# Varying a minibinder against thioredoxin-dependent peroxiredoxin

The target is thioredoxin-dependent peroxiredoxin.

Target sequence: MKKYILILLGIALYTQVSAQSGLKSGSQAPLFSGKDNSGKTVDLKNLLKSHKAIVLFFYRGQWCPYCNKQIKELQDSLQLLTTKGVYVIGVTPETGENIQKTVSKTNASFSIIQDTDYRIMKAYDVNYRVDDALNAKLKSYGVDLEKNNGNTDHVLPVPATYVIAPSGKIIYVHFDKDYTKRTTVHAILNSLN

Starting binder: DIEAQSLLDLDKRTEEEQIEAAEIFANFFPEYKTNPELRAKYPEFEEMYKQFQKLLEKKKARQ

This is the structural model for those sequences.
Amino acid sequence: MKKYILILLGIALYTQVSAQSGLKSGSQAPLFSGKDNSGKTVDLKNLLKSHKAIVLFFYRGQWCPYCNKQIKELQDSLQLLTTKGVYVIGVTPETGENIQKTVSKTNASFSIIQDTDYRIMKAYDVNYRVDDALNAKLKSYGVDLEKNNGNTDHVLPVPATYVIAPSGKIIYVHFDKDYTKRTTVHAILNSLN
Amino acid sequence: DIEAQSLLDLDKRTEEEQIEAAEIFANFFPEYKTNPELRAKYPEFEEMYKQFQKLLEKKKARQ
């Protein structure tokens, strides 16, 4: 009897520590304010007053080709999105220098924010710590998170995409721990109906 | 999980997904084509580069 109680307690503690799932559709979007890559203040509360929707997406860094593909696809359709009243915000842990490398690879002209203290990632529950094994594997491919992010924290986002209505309600979520799976502009546009 | 989230886990992907990865790297990570020092400095990156070139050549031969 006591033996099984200790095992059940251990399982409960383990599952609680490993839980991470991102904010769900129907939730209120946490507000934030920050400087984007051009030095412009981006304030979600104010943007919600002046746009039909906000597309907020998280990406890992300029070293991530799947991120760059998604960003290029968003950029290629940016005029269509803007015409429909959409404002696009990218959030990344990377420094301004590395955000500029993303821009050079994709021609992105929408706002990108360095989330230096992970406050946006944490509020959306998309942050995770890169363990020592994965960090070493990334380094063996020339990806130095400490250099790229400007700190020793080893934190990345799950590359999630959110569509936020003017009420602040999240009306669409793409959240997949498989970083090769990304939403599409088509799916984003459909969520606006 | 972490390994499924890595570009580095290509052997667990289908050949079609591996070819897609090679194309995405070619288009959106140009350093692997244009920076031989990056490849020389990082042996696992060099192995990935060689695998991607083989996959792209295999696709061309089918066309």

All structures and binding effects here are computed, and would need to be confirmed by experiment.

## Binder helices 1 and 3

The starting binder is the first incumbent, the design a mutant must beat. Ala4→Met lengthens a helix 1 residue that has no lasting contact with the target. The prediction is a probable wash. Methionine only grazes target Lys177, Asp178 and Tyr179, apparently too lightly to matter, and Ala4 stays.

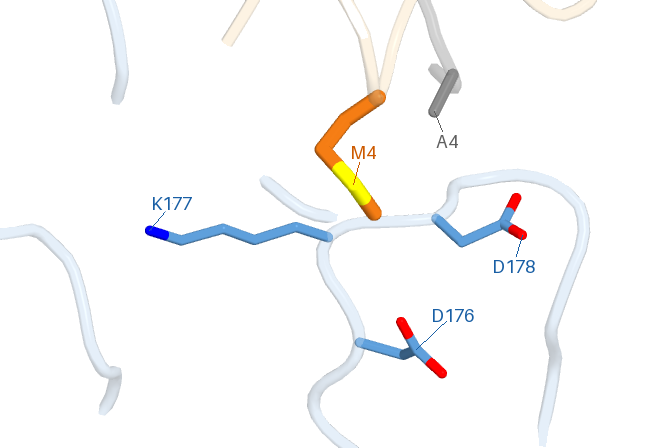
Ala4→Met, with the old side chain in gray, the new one in orange, and target Asp176, Lys177 and Asp178 in blue. Only one of the repeated predictions is pictured each time, with dashes for its possible hydrogen bonds; the text goes by what most predictions agree on, which may be fewer bonds.

Glu31→Trp replaces a helix 3 residue that forms a salt bridge with target Lys105. With this mutation, the binder is predicted to bind far less strongly. No reliable bound arrangement emerges, so new contacts cannot be assigned. Loss of the charge pair is a plausible cause.

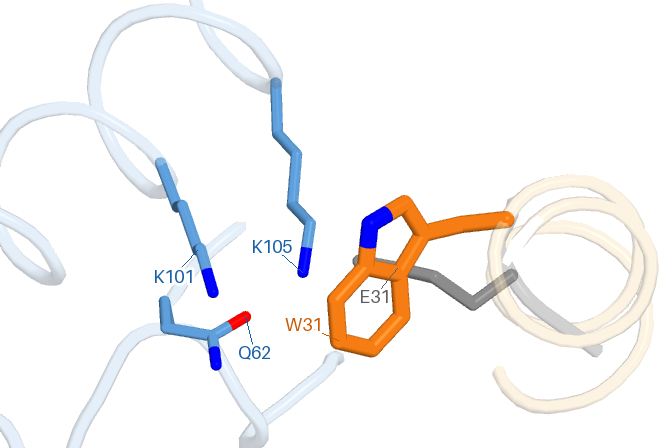
Glu31→Trp, laid onto the earlier pose, near target Gln62, Lys101 and Lys105.

Glu31→Tyr exchanges the same salt-bridging residue for a smaller aromatic bearing a hydroxyl. Relative to the incumbent, its predicted binding is far worse. The binder's placement is again uncertain. Neither neutral ring seems able to stand in for a carboxylate facing lysine, and Glu31 is kept.

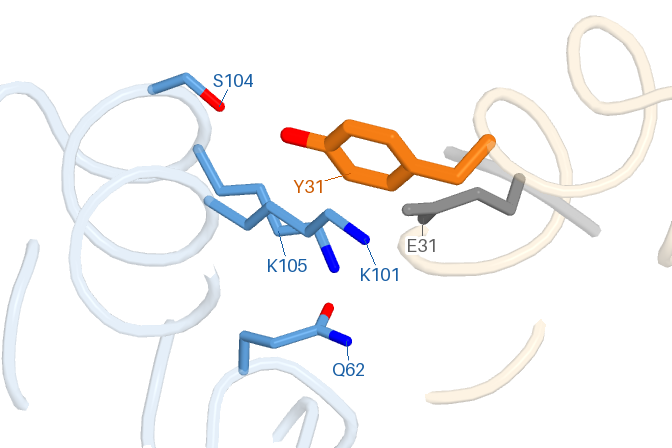
Glu31→Tyr, laid onto the earlier pose, near target Gln62, Lys101, Ser104 and Lys105.

## The target's Tyr141 and Pro65 patches

Phe45→Leu alters a helix 5 residue that rests against target Tyr141. The mutation is expected to strengthen the complex, and this mutant becomes the incumbent. The binder shifts, leaving leucine in light contact with target Ser140 and Tyr141. A smaller side chain may let it settle better, but the contacts alone do not explain the gain.

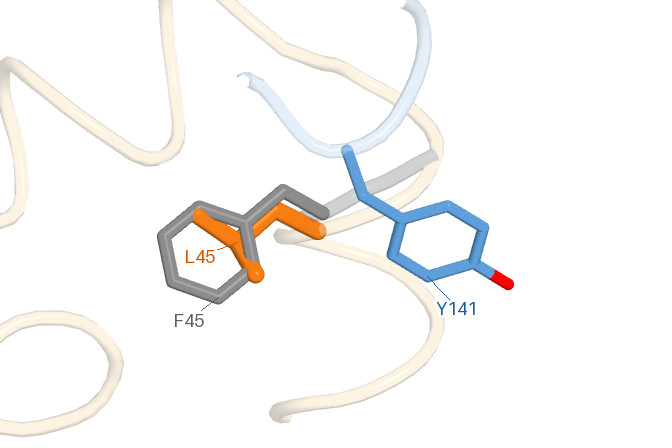
Phe45→Leu beside target Tyr141.

Phe25→Met, in helix 2, replaces a ring that lies against target Pro65. The computed verdict is a large impairment. The model finds no dependable placement for the mutant. Aromatic faces stack well on proline, and flexible methionine may supply neither that surface nor the same support for the binder's fold.

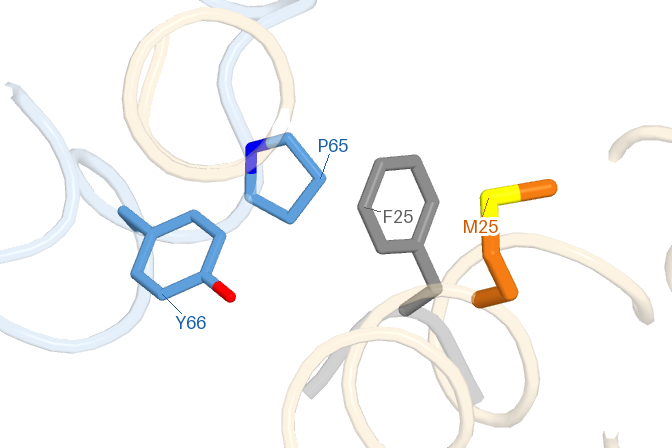
Phe25→Met, laid onto the earlier pose, near target Pro65 and Tyr66.

Tyr42→Met changes a loop residue covering target Ser140, Tyr141 and Gly142. So altered, the binder is expected to hold the target far less strongly. Methionine reaches only Gly142, and a hydrogen bond gained between binder Glu44 and target Ser140 does not compensate. The broad ring seems necessary to span this patch.

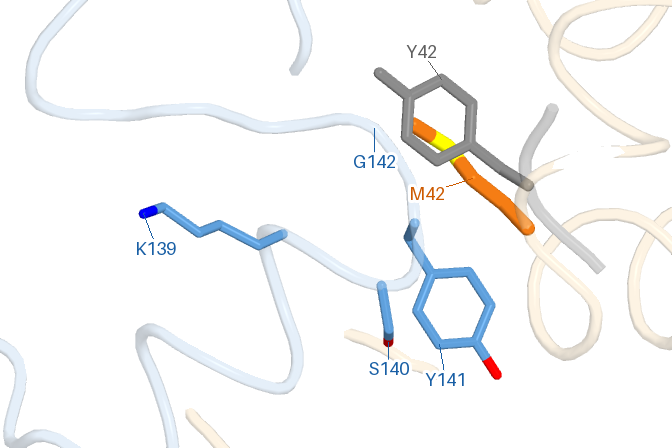
Tyr42→Met beside target Lys139, Ser140, Tyr141 and Gly142.

Phe28→Asn replaces a helix 2 residue that touches target Pro65, Asn68, Lys69 and Lys72 and makes a backbone hydrogen bond to Asn68. Predicted binding is about the same as the incumbent's, so Phe28 stays. Asparagine still meets Pro65 and hydrogen-bonds to Asn68. As the binder moves, its Gln5, Leu8 and Glu44 gain contacts while its Phe25 leaves target Pro65, and these changes may cancel out.

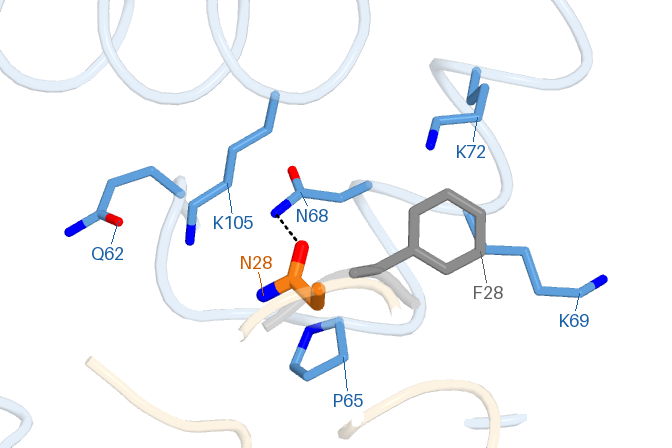
Phe28→Asn among target Pro65, Asn68, Lys69 and Lys72.

## Along binder helix 1

Leu8→Lys puts a charge on a residue that makes a backbone hydrogen bond to target Tyr179. It is expected to weaken the complex greatly. Lysine finds no stable partner, the binder shifts, and binder Leu7 also loses its bond to Tyr179. The nonpolar leucine may help position this stretch of backbone.

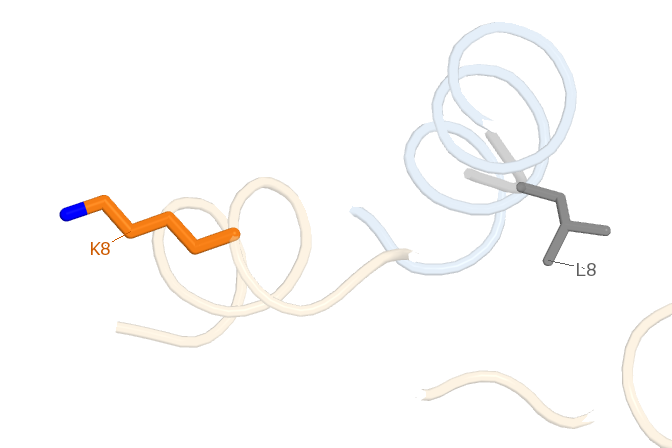
Leu8→Lys, with the old binder laid onto the new pose and no target residue near enough to draw.

Ser6→Val replaces a small polar residue that just brushes target Leu134 and Tyr179. The prediction is a probable improvement, and Val6 joins Leu45 in the incumbent. Valine nestles against target Tyr128, Val130, Leu134 and Leu138 and makes a backbone hydrogen bond to target Arg60. Binder Glu3, Gln5 and Leu7 gain packing too. Burial of this hydrophobic surface is the likely benefit.

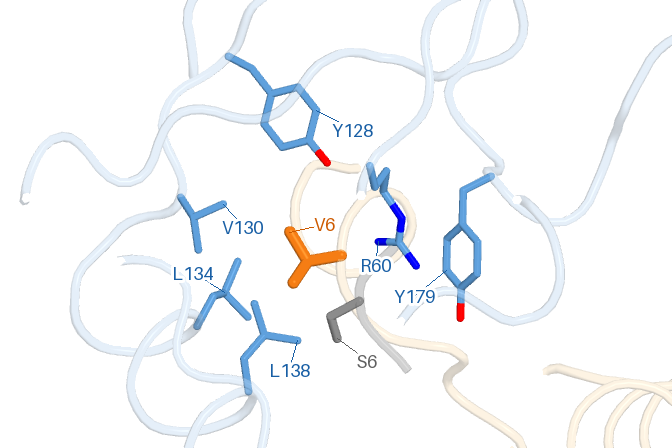
Ser6→Val among target Arg60, Tyr128, Val130, Leu134, Leu138 and Tyr179.

Lys12→Tyr changes a residue at the end of helix 1 with no persistent target contact. The resulting binder is predicted to bind far less strongly. Tyrosine finds no partner either, but the binder moves and its Ile2, Glu3 and Gln5 lose contacts with target Leu134 and Tyr128. The effect appears indirect, and its cause is unclear.

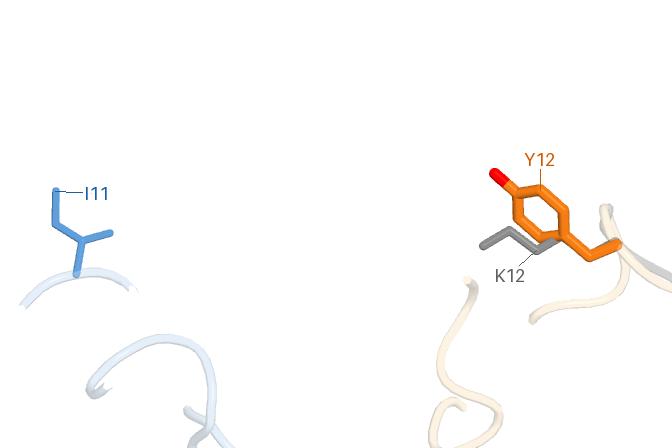
Lys12→Tyr, shown with target Ile11.

Val6→Glu places a carboxylate where valine meets target Tyr128, Val130, Leu134 and Leu138. Relative to the incumbent, modelled binding is worse. The binder shifts, trading that packing for backbone hydrogen bonds from its Glu6 and Leu7 to target Tyr179. Like serine, glutamate is probably too polar for the hydrophobic patch.

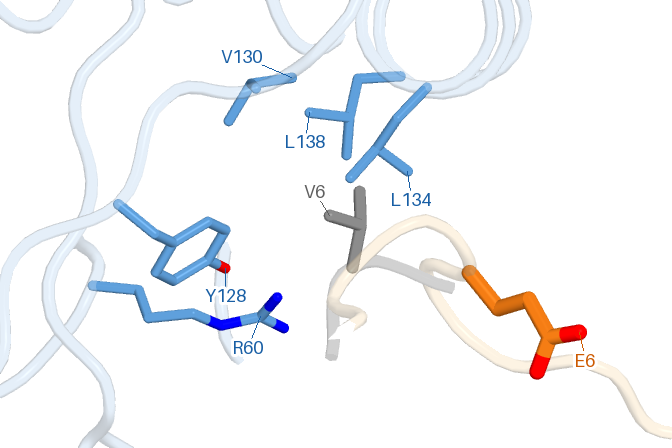
Val6→Glu among target Arg60, Tyr128, Val130, Leu134 and Leu138.

## The target surface from Arg60 to Lys72

Phe29→Tyr adds a hydroxyl to a binder loop residue lying against target Pro65. This is expected to strengthen the complex, and Tyr29 is carried forward with Val6 and Leu45. Tyrosine hydrogen-bonds to the target backbone at Gln62, Trp63 and Cys64, and to target Asn68, while its ring contacts target Trp63, Pro65 and Lys105. The hydroxyl probably adds polar anchoring without sacrificing aromatic packing.

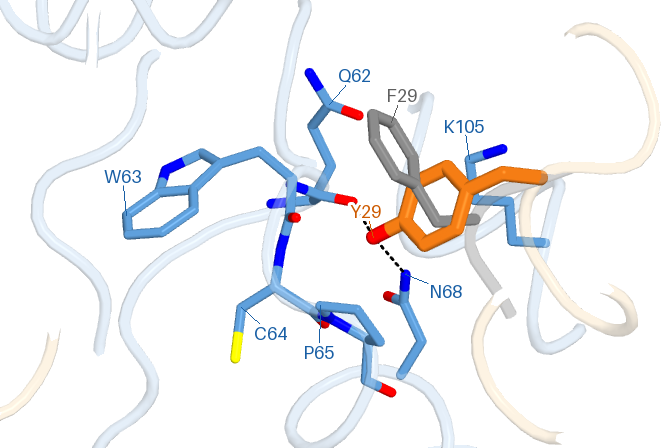
Phe29→Tyr among target Gln62, Trp63, Cys64, Pro65, Asn68 and Lys105.

Glu3→Trp removes a helix 1 residue that forms a salt bridge with target Arg60 and both touches and hydrogen-bonds to target Tyr128. The computed result is a probable impairment. Tryptophan lies against target Tyr128, Val158 and Lys177, but this packing apparently cannot repay the lost polar interactions.

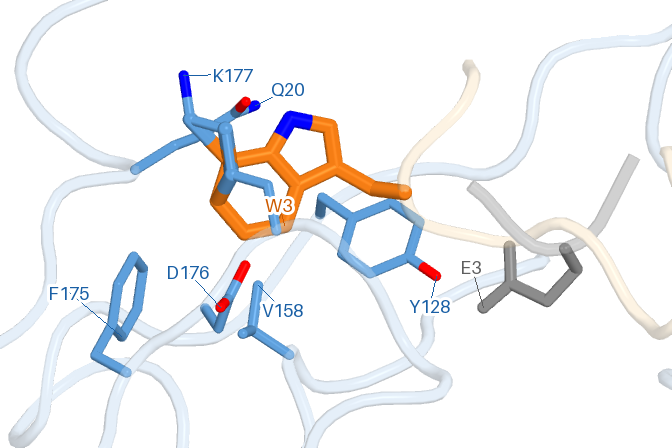
Glu3→Trp, with the old binder laid onto the new pose, near target Tyr128, Val158 and Lys177.

Phe28→Met replaces a residue that now spans target Asn68, Lys69 and Lys72 and makes a backbone hydrogen bond to target Lys105. This mutant is predicted to bind less strongly. Methionine keeps only Asn68. In the shifted complex, binder Tyr29 loses its packing with target Trp63, and binder Glu44 its salt bridge with target Lys137. Unlike asparagine earlier, methionine seems to give up the ring's contacts without compensation.

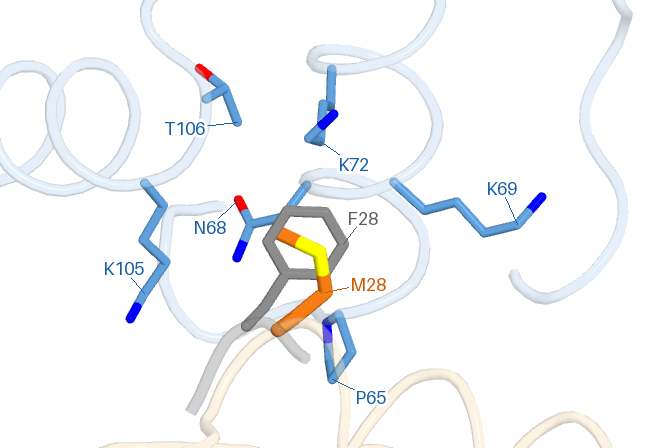
Phe28→Met among target Asn68, Lys69, Lys72 and Lys105.

## Binder loops and helix 2

Tyr42→Val shortens the loop residue covering target Ser140, Tyr141 and Gly142. Against the incumbent, its predicted binding is worse. Valine touches only Tyr141. As with methionine at this position, reduced coverage is the likely cost.

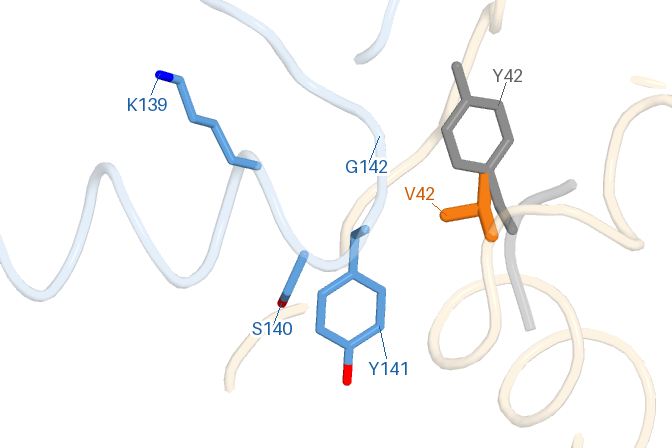
Tyr42→Val beside target Lys139, Ser140, Tyr141 and Gly142.

Arg13→Tyr changes a loop residue that forms a salt bridge with target Asp178 and a hydrogen bond with target Thr180, close to the positive charge of target Lys181. It is expected to weaken the complex. The binder moves, and tyrosine only skims Asp178 and Thr180. Losing these interactions seems to outweigh any relief from repulsion.

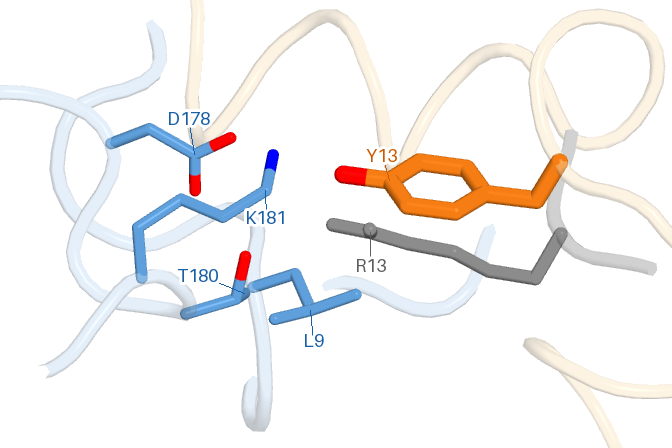
Arg13→Tyr near target Asp178, Thr180 and Lys181.

Ala21→Trp enlarges a helix 2 residue that scarcely reaches target Tyr66. The prediction is a probable wash, and Ala21 stays. Tryptophan contacts target Tyr66, Tyr179 and Thr180, and binder Glu20 gains a hydrogen bond to Tyr66. However, binder Glu44 loses its salt bridge with target Lys137, which may offset these gains.

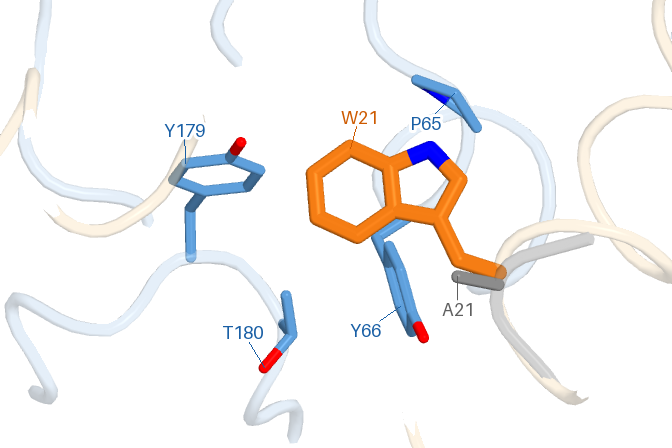
Ala21→Trp among target Pro65, Tyr66, Tyr179 and Thr180.

Phe28→Tyr adds a hydroxyl to the ring lying across target Asn68, Lys69 and Lys72. The binder is expected to bind about as strongly as before, so Phe28 is retained. Tyrosine preserves that packing and the backbone hydrogen bond to target Lys105. Its hydroxyl appears to find no partner.

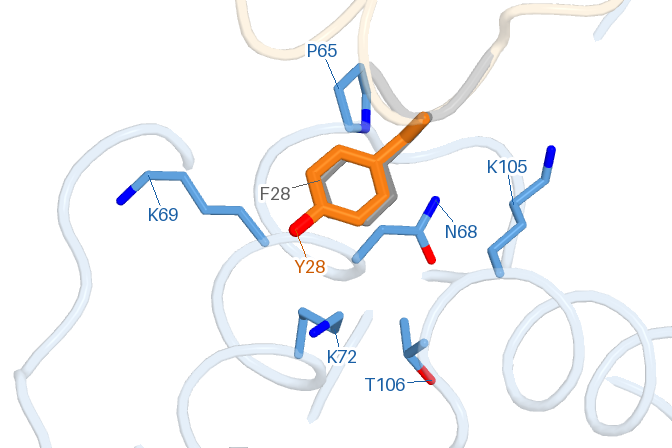
Phe28→Tyr among target Asn68, Lys69, Lys72 and Lys105.

## The whole interface

The best design of the series combines Ser6→Val, Phe29→Tyr and Phe45→Leu. Its interface is modelled with confidence, and it is predicted to bind far better than the starting binder.

Final binder: DIEAQVLLDLDKRTEEEQIEAAEIFANFYPEYKTNPELRAKYPELEEMYKQFQKLLEKKKARQ

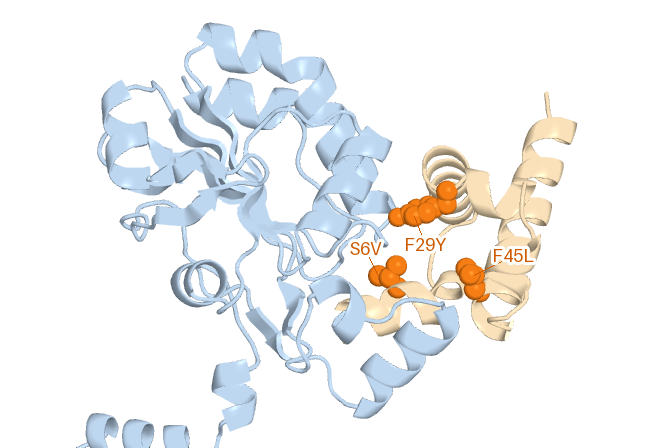
The final complex, with the target in pale blue, the binder in pale orange and the side chains that differ from the start as orange spheres.

Around target Pro65, the predictions favor aromatic binder residues: phenylalanine over methionine at 25, and tyrosine at 29, where it can hydrogen-bond to the target backbone. Position 28 accepts phenylalanine or tyrosine, and asparagine in an earlier background, but fares worse with methionine. Around target Tyr141, they favor a broad tyrosine at binder position 42 and leucine over phenylalanine at 45.

In binder helix 1, they favor nonpolar Val6 and Leu8. The exact partners vary between models: in the final complex, Val6 lies against target Tyr179 and Thr180, and Leu8 against target Lys137. They also favor keeping the charges of binder Glu3, Arg13 and Glu31, which pair with target Arg60, Asp178 and Lys105, respectively.

The predictions argue against trading those charges for aromatics, placing a charge at position 6 or 8, or removing the ring at 42. They also favor keeping binder Lys12 over tyrosine, although neither makes a lasting contact with the target.